User: The target is a tRNA_anti-like family protein from Acinetobacter, and the binder is an antibody Fv, with each chain numbered straight through from its first residue.
Target: MIKKIILSLLLLQSTAIFAKTVQLDELYQRYSEADYSSLELAEYNTEVDFQAIVSALDENIEGGVLLEVAGLKDSTTALARVVPVDTAAAQFSQLQEGQKVHLKCTVEMASGSEYLSLGECAVK
Starting binder, heavy chain then light chain: VH: QVQLQQSGPELVKPGVSVKISCKASGYTFTRYSMYWVKQRPGQGLEWIGWIIPPDGKTKYNEKFKGKATLTADTSSSTASMQLSSLTSEDSAVYFCARTDDGESPYWGQGTSVTVSS VL: DIVLTQSPASLAVSLGQRATISCRASESLDPGYNVAVNWYQQKPGQPPKLLIYRVSRLLSGIPARFSGSGSRTDFTLTINPVEADDVATYYCQQILKLPLTFGSGTKLEIK
Everything here, structures and outcomes alike, is computed: the rankings come from how a model rates each interface, and nothing has been measured. First mutant: heavy-chain W50K with light-chain N34V. What happens?

Reply: Heavy-chain Trp50, in CDR-H2, packs against target Gly112. Light-chain Asn34, in CDR-L1, packs on target Glu108 and makes a hydrogen bond to target Tyr44 through its backbone. The mutant scores below the starting design, which remains the best design so far. The model does not settle on a reliable placement for it, so new contacts can't be read. Swapping a broad aromatic ring for a flexible charged chain at 50 may be part of the problem, but the two substitutions are not separated.

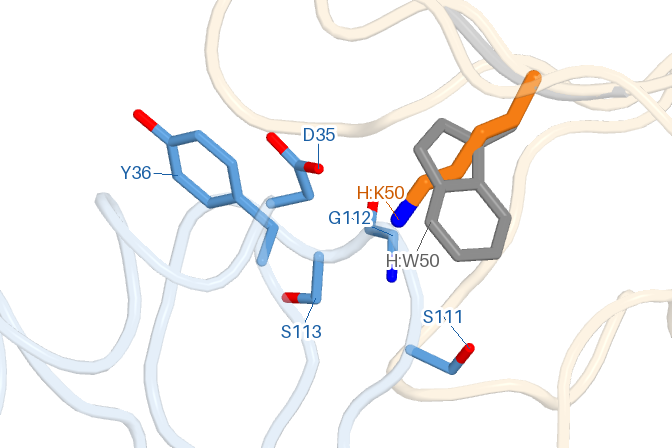
Heavy-chain W50K near target residues Asp35, Tyr36, Ser111, Gly112 and Ser113, with the old side chain gray, the new one orange and the target blue, laid onto the earlier design's pose. Here and below, any dashes link polar atoms that lie close in one sampled model; the discussion ignores those that don't recur across predictions.

User: Next, heavy-chain S33P alone. What does that serine do?

Reply: Ser33 is a small polar residue in CDR-H1 that only grazes target Gly112 and Glu114. With proline there, the modelled interaction gets weaker, and the starting design stays in place. Again the predicted pose is too uncertain to give contacts. Proline removes the hydroxyl and stiffens the loop, and either could plausibly hurt.

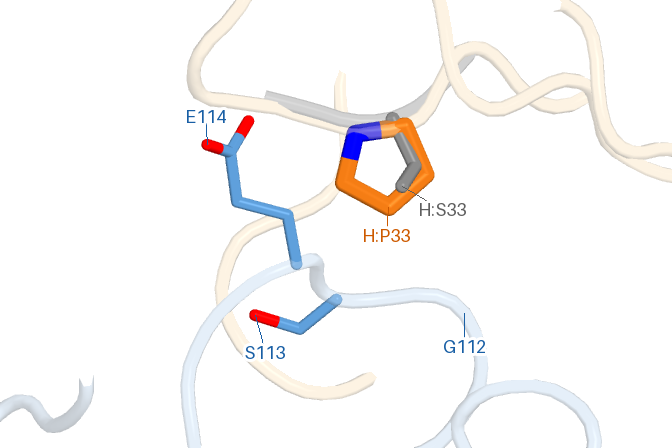
Heavy-chain S33P near target residues Gly112, Ser113 and Glu114, laid onto the earlier design's pose.

User: Now two light-chain substitutions together, G32A/L59Y.

Reply: Gly32, in CDR-L1, makes slight contact with target Asn45. Leu59, in CDR-L2, packs on target Ile61, one greasy side chain against another. This mutant ranks below the best design so far, so neither substitution is kept. No trustworthy arrangement emerges for either new residue. Tyrosine is bulkier and more polar than leucine, which may suit the spot beside Ile61 less well, though the alanine could also contribute.

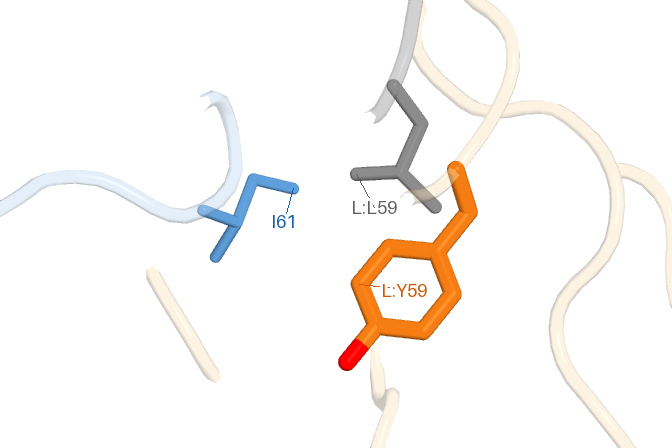
Light-chain L59Y near target residue Ile61.

User: What about light-chain L96V?

Reply: Leu96 is in CDR-L3 and packs on target Leu39 and Met109, a hydrophobic pocket. The substitution leaves the prediction essentially level, so the best design so far is unchanged. Val96 just brushes Leu39 and no longer packs on Met109. It is shorter but still hydrophobic, which may be why the lost contact costs so little.

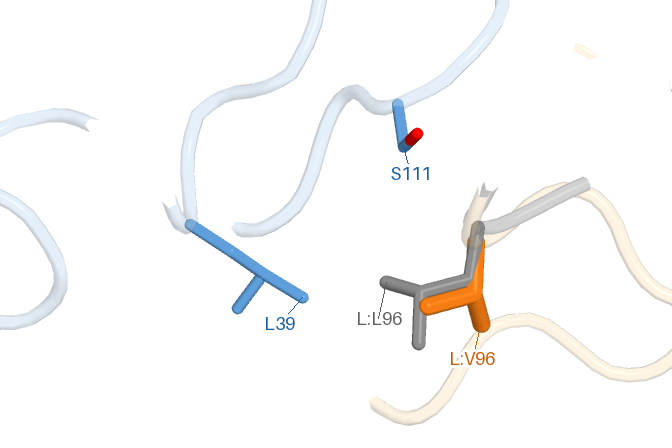
Light-chain L96V near target residues Leu39 and Ser111, with the old binder laid onto the new pose.

User: And light-chain R57N/L59Q?

Reply: Both are in CDR-L2. Arg57 lies at the edge of target Glu62 and Glu108, touching them lightly, while Leu59 packs on Ile61. The double mutant scores below the best design so far and is dropped. The model gives no dependable contacts for Asn57 or Gln59. The pair removes a positive charge near two acids and puts a polar side chain beside Ile61; both changes look unfavorable, and the result can't be split between them.

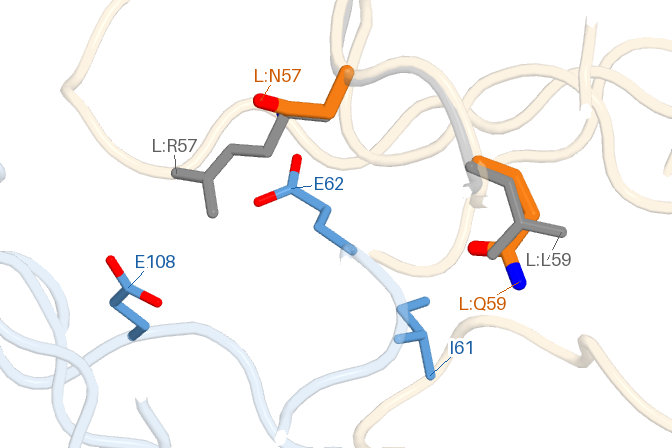
Light-chain R57N/L59Q near target residues Ile61, Glu62 and Glu108, laid onto the earlier design's pose.

User: Heavy-chain P54R next. Does that proline matter?

Reply: Pro54, in CDR-H2, has only a passing contact with target Glu114. With arginine, the modelled interaction gets stronger, and this mutant becomes the best design so far. Arg54 forms hydrogen bonds to target Tyr28 and to the backbone of target Ala78. Elsewhere, the backbone of heavy-chain Asp100 now bonds to Arg81, but Asp100 stops packing on Ile61 and light-chain Leu96 stops packing on Met109. The likely gain is reach: a long, polar, positively charged side chain finds partners that proline cannot.

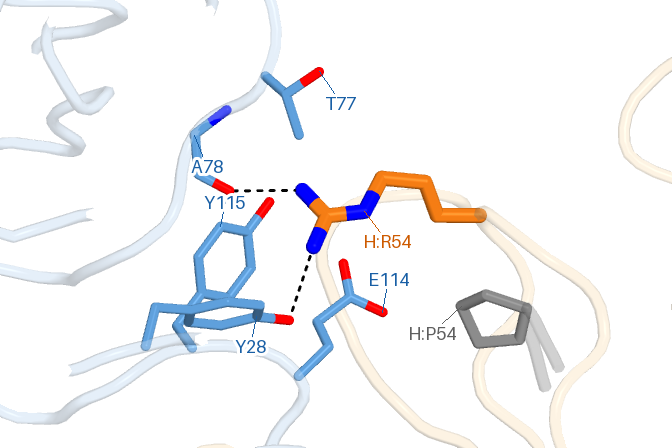
Heavy-chain P54R near target residues Tyr28, Thr77, Ala78, Glu114 and Tyr115.

User: With Arg54 carried forward, try heavy-chain I52F.

Reply: Ile52, also in CDR-H2, packs on target Tyr36 and Glu114. The phenylalanine mutant scores above its parent and takes over as the best design so far. Phe52 keeps Glu114, gives up Tyr36 and packs on Tyr115 instead. Heavy-chain Tyr32 gains a hydrogen bond to Asp58, and Asp100 returns to packing on Ile61 while losing its bond to Arg81. One drawback is that heavy-chain Asp55 now sits close to Glu114, like charge near like. The larger aromatic surface at 52 probably outweighs that.

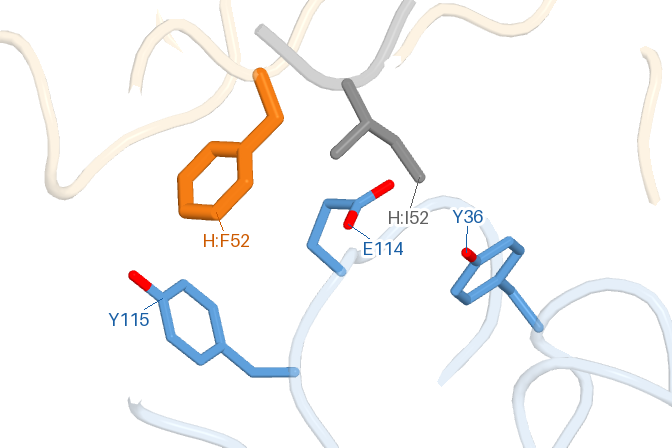
Heavy-chain I52F near target residues Tyr36, Glu114 and Tyr115.

User: From that design, heavy-chain R31Y together with light-chain Y53W?

Reply: Arg31, in CDR-H1, has salt bridges to target Asp58 and Glu68, and its backbone bonds to Arg81 and Tyr115. Light-chain Tyr53, a framework residue, packs on Ile61 and Glu62 and hydrogen-bonds to Glu62. The mutant falls far below the best design so far, which stands. Its predicted placement is too unsure to list new contacts. Losing a positive charge that faces two acids is a likely contributor, but the change at 53 was made at the same time.

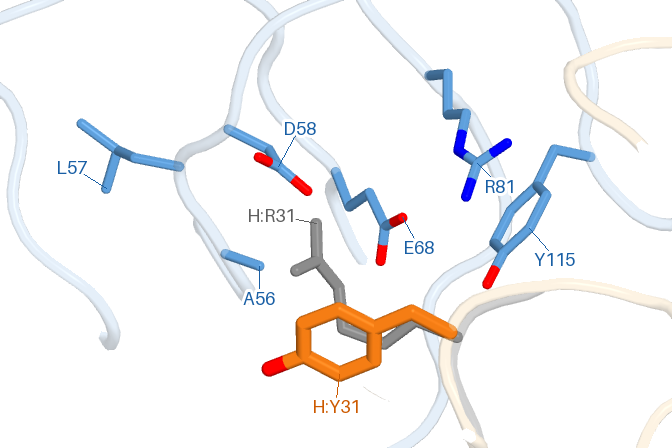
Heavy-chain R31Y near target residues Ala56, Leu57, Asp58, Glu68, Arg81 and Tyr115, laid onto the earlier design's pose.

User: Heavy-chain K59H/D101Q touches two more charged residues. What do they do, and what changes?

Reply: Lys59, in CDR-H2, packs on target Asp35 and Tyr36 and forms a salt bridge with Asp35. Asp101, in CDR-H3, pairs with target Arg81 and hydrogen-bonds to Ser113. The prediction barely moves, and the best design so far is kept. His59 packs on Tyr36 alone, and Gln101 packs on Arg81. Two salt bridges disappear without a visible penalty, and the contacts don't explain why.

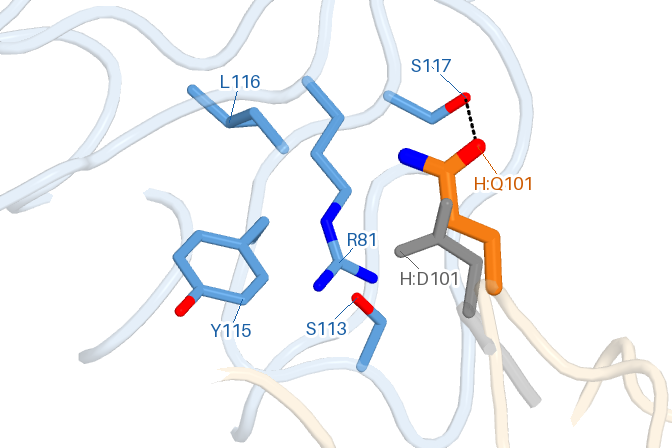
Heavy-chain D101Q near target residues Arg81, Ser113, Tyr115, Leu116 and Ser117.

User: Back to position 54: heavy-chain R54I.

Reply: In the best design so far, Arg54 hydrogen-bonds to the backbone of target Ala78. Isoleucine there makes the modelled interaction much weaker, so arginine stays. Ile54 has no lasting contact with the target, and heavy-chain Lys57 stops packing on Tyr36. An uncharged, hydrophobic side chain cannot replace arginine's hydrogen bond or its positive charge, which probably accounts for much of the drop.

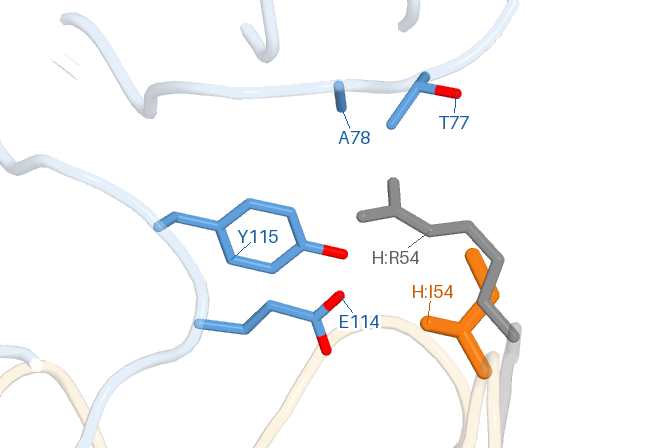
Heavy-chain R54I near target residues Thr77, Ala78, Glu114 and Tyr115.

User: Would a polar residue do? Take heavy-chain Y32V/R54Q.

Reply: Tyr32, in CDR-H1, packs on target Arg81 and hydrogen-bonds to Asp58; Arg54 holds the backbone of Ala78 as before. This mutant ranks below the best design so far and is not carried forward. Val32 only skims Arg81, and Gln54 lightly touches Thr76, Thr77 and Ala78. The backbone of heavy-chain Arg31 loses its bond to Arg81, and Lys57 loses Tyr36, while the backbone of light-chain Pro31 gains a bond to Tyr44. Glutamine is polar but uncharged, and valine has neither ring nor hydroxyl, so both may contribute.

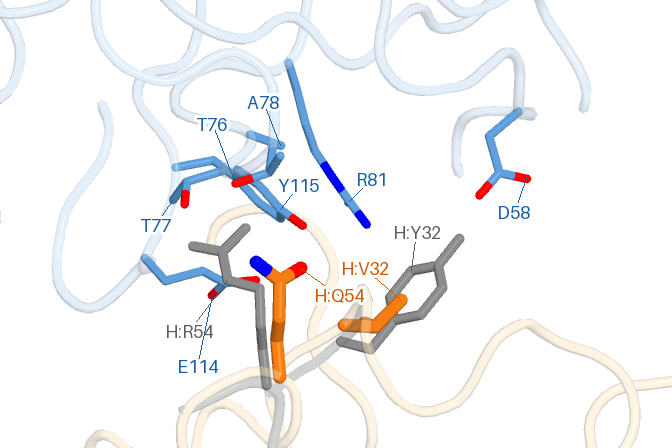
Heavy-chain Y32V/R54Q near target residues Asp58, Thr76, Thr77, Ala78, Arg81, Glu114 and Tyr115.

User: And an aromatic at the same place, heavy-chain R54Y?

Reply: The residue replaced is the same Arg54, bonded to the backbone of Ala78. The tyrosine mutant scores far below the best design so far, which does not change. Yet Tyr54 is not idle: it hydrogen-bonds to the backbone of target Thr76 and packs on Thr76 and Thr77, and heavy-chain Tyr35 gains a bond to the backbone of Gly112. Since new contacts don't rescue it, the missing positive charge, close to target Glu114, is a reasonable suspect.

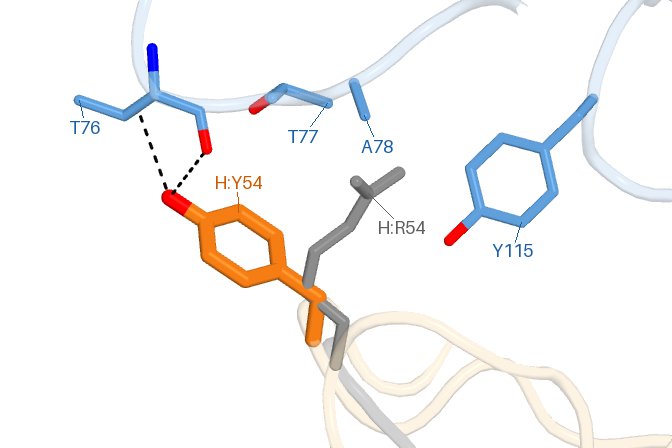
Heavy-chain R54Y near target residues Thr76, Thr77, Ala78 and Tyr115.

User: Now heavy-chain W50Y with light-chain R54L.

Reply: Heavy-chain Trp50 packs on target Gly112. Light-chain Arg54, in CDR-L2 and not to be confused with heavy-chain Arg54, has light contact with Glu108, Met109 and Ser117. The mutant comes out about even, and the best design so far is retained. Tyr50 still packs on Gly112, while Leu54 has no stable contact. Light-chain Pro31 begins to pack on Tyr44, and heavy-chain Lys57 leaves Tyr36. One aromatic standing in for another at 50 may explain the small effect there.

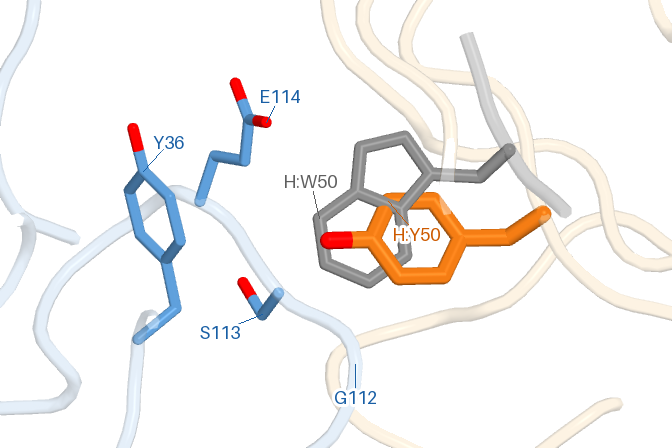
Heavy-chain W50Y near target residues Tyr36, Gly112, Ser113 and Glu114.

User: Light-chain Leu96 again, this time L96N.

Reply: Leu96 packs on target Leu39 and Met109. With asparagine the modelled interaction gets weaker, so leucine remains. Both of those packing contacts go, and the backbone of Asn96 bonds to Ser111. There are gains elsewhere: heavy-chain Tyr35 bonds to the backbone of Gly112, Pro105 packs on Ile61, and Asp55 is no longer crowded against Glu114. They don't make up the difference, probably because a polar side chain suits this hydrophobic pocket poorly.

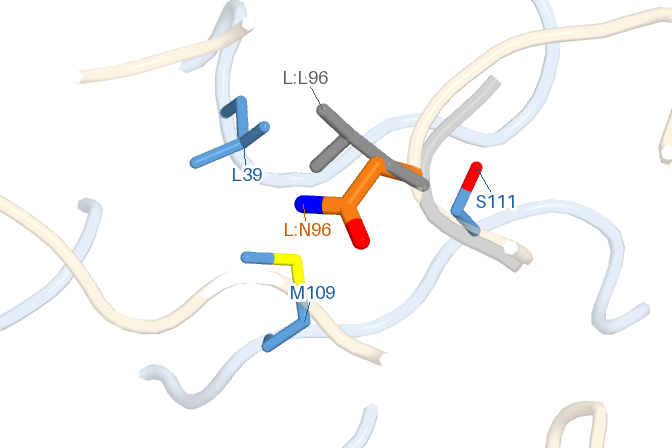
Light-chain L96N near target residues Leu39, Met109 and Ser111.

User: What if position 96 stays hydrophobic, in light-chain L59K/L96M?

Reply: In the best design so far Leu59 only lightly touches Ile61, and Leu96 packs on Leu39 and Met109. The double mutant scores below that design and is set aside. Lys59 still touches Ile61 lightly, and Met96 keeps Met109 but loses Leu39. Light-chain Asn34 gains packing and a backbone hydrogen bond at Tyr44, and heavy-chain Pro105 packs on Ile61. Against that, heavy-chain Arg31 loses its salt bridge with Asp58, and Lys57 loses Tyr36. A charged lysine beside Ile61 is a plausible liability, but the methionine can't be cleared.

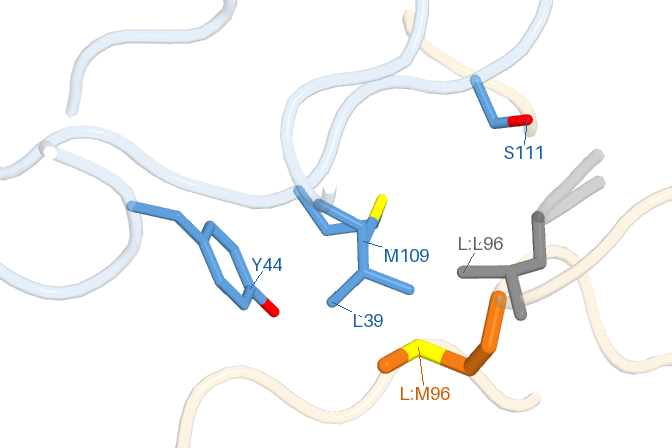
Light-chain L96M near target residues Leu39, Tyr44, Met109 and Ser111.

User: Next, heavy-chain S33K with light-chain Y53H.

Reply: Ser33 grazes target Glu114. Light-chain Tyr53 packs on Ile61 and Glu62 and hydrogen-bonds to Glu62. The mutant drops far below the best design so far, which holds its place. His53 reproduces all of tyrosine's listed contacts, and light-chain Arg57 adds packing on Glu62. Lys33 merely brushes Gly112, while the heavy chain loses Arg31's salt bridge with Asp58, Trp50's packing on Gly112 and Phe52's packing on Tyr115. The bulk of lysine at 33 may disturb these neighbors, but the pairing leaves that unproven.

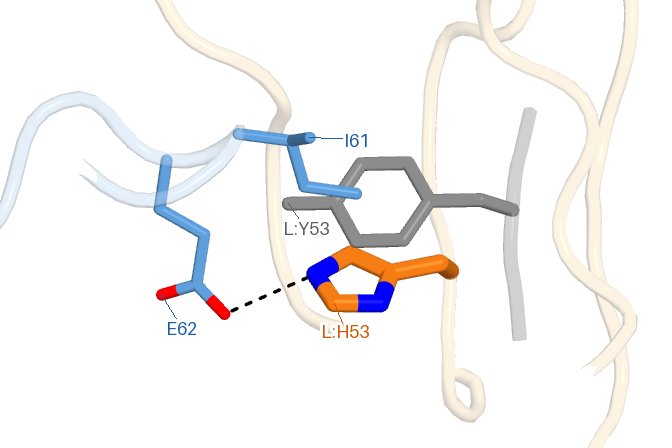
Light-chain Y53H near target residues Ile61 and Glu62.

User: And light-chain P31A/Y33T?

Reply: Both are in CDR-L1. Pro31 has no steady contact with the target; Tyr33 packs on target Asn45, and its backbone bonds to Tyr44. The modelled interaction gets stronger, and this mutant becomes the best design so far. The backbone of Ala31 now bonds to Tyr44, as does the side chain of Thr33. Across the interface, heavy-chain Phe52 gives up Tyr115 but packs on Tyr36, Gly112 and Ser113. Smaller side chains may let this loop meet Tyr44 more comfortably, though the two substitutions can't be credited separately.

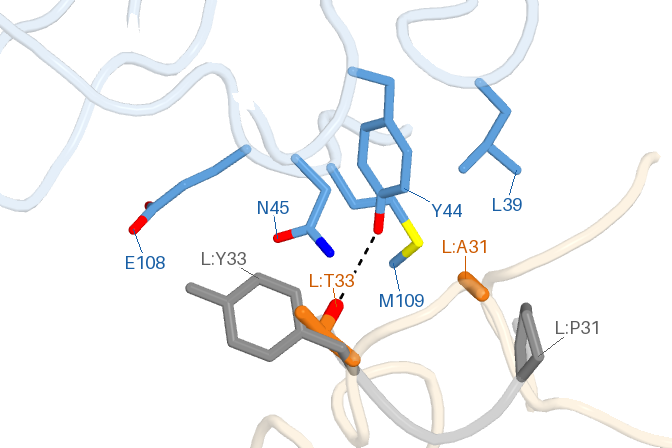
Light-chain P31A/Y33T near target residues Leu39, Tyr44, Asn45, Glu108 and Met109.

User: Which design ends up on top, and how does it compare with the start?

Reply: That last mutant is the overall best. It combines heavy-chain I52F/P54R with light-chain P31A/Y33T and scores far above the starting design, with an interface the model predicts confidently. In it, heavy-chain Arg54 also forms a salt bridge with target Glu114.
Final binder, heavy chain then light chain: VH: QVQLQQSGPELVKPGVSVKISCKASGYTFTRYSMYWVKQRPGQGLEWIGWIFPRDGKTKYNEKFKGKATLTADTSSSTASMQLSSLTSEDSAVYFCARTDDGESPYWGQGTSVTVSS VL: DIVLTQSPASLAVSLGQRATISCRASESLDAGTNVAVNWYQQKPGQPPKLLIYRVSRLLSGIPARFSGSGSRTDFTLTINPVEADDVATYYCQQILKLPLTFGSGTKLEIK

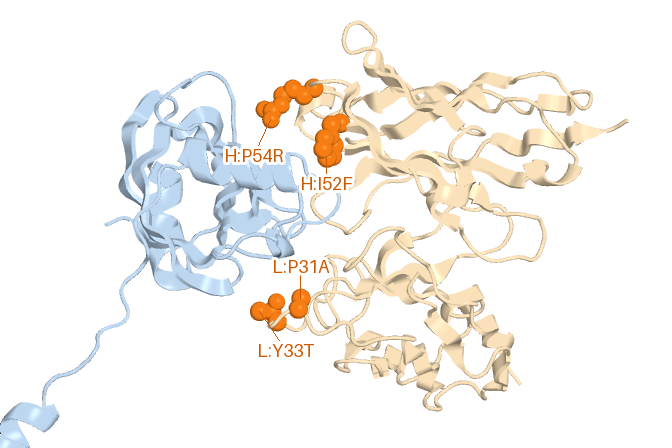
The whole final complex, with the target pale blue, the binder pale orange and the side chains that differ from the start shown as orange spheres.

User: So what does this target want from a binder?

Reply: The predictions favor positive charge where the heavy chain meets the target's acids. The clearest case is heavy-chain position 54, near Glu114 and the backbone of Ala78: arginine beats proline, isoleucine and tyrosine in single substitutions, and glutamine also does worse, though alongside a change at 32. Arg31, facing Glu68, probably matters too, but its only test was shared. Not every charge counts equally, since K59H/D101Q costs nothing visible.

Next to Arg54, position 52 favors a large aromatic, with phenylalanine ahead of isoleucine. Position 50, against Gly112, appears to accept tryptophan or tyrosine; lysine fares worse in a paired test. Position 33 is best left as a small serine: proline weakens the prediction, and lysine appears in a much weaker pair.

On the light chain, position 96 needs a hydrophobic side chain for the pocket at Leu39 and Met109. Leucine and valine are about equal, asparagine is worse, and methionine is unresolved. Leucine at 59, by Ile61, outlasts tyrosine, glutamine and lysine, always in paired tests. Tyr53, at Ile61 and Glu62, is also worth keeping, with the same caution. Near Tyr44, alanine at 31 and threonine at 33 work well as a pair.

What to avoid, then, is losing the arginine at heavy-chain 54, placing polar groups in the Leu39 and Met109 pocket, and stiffening or crowding heavy-chain 33. Counting contacts is not enough: R54Y gains several and still falls far behind.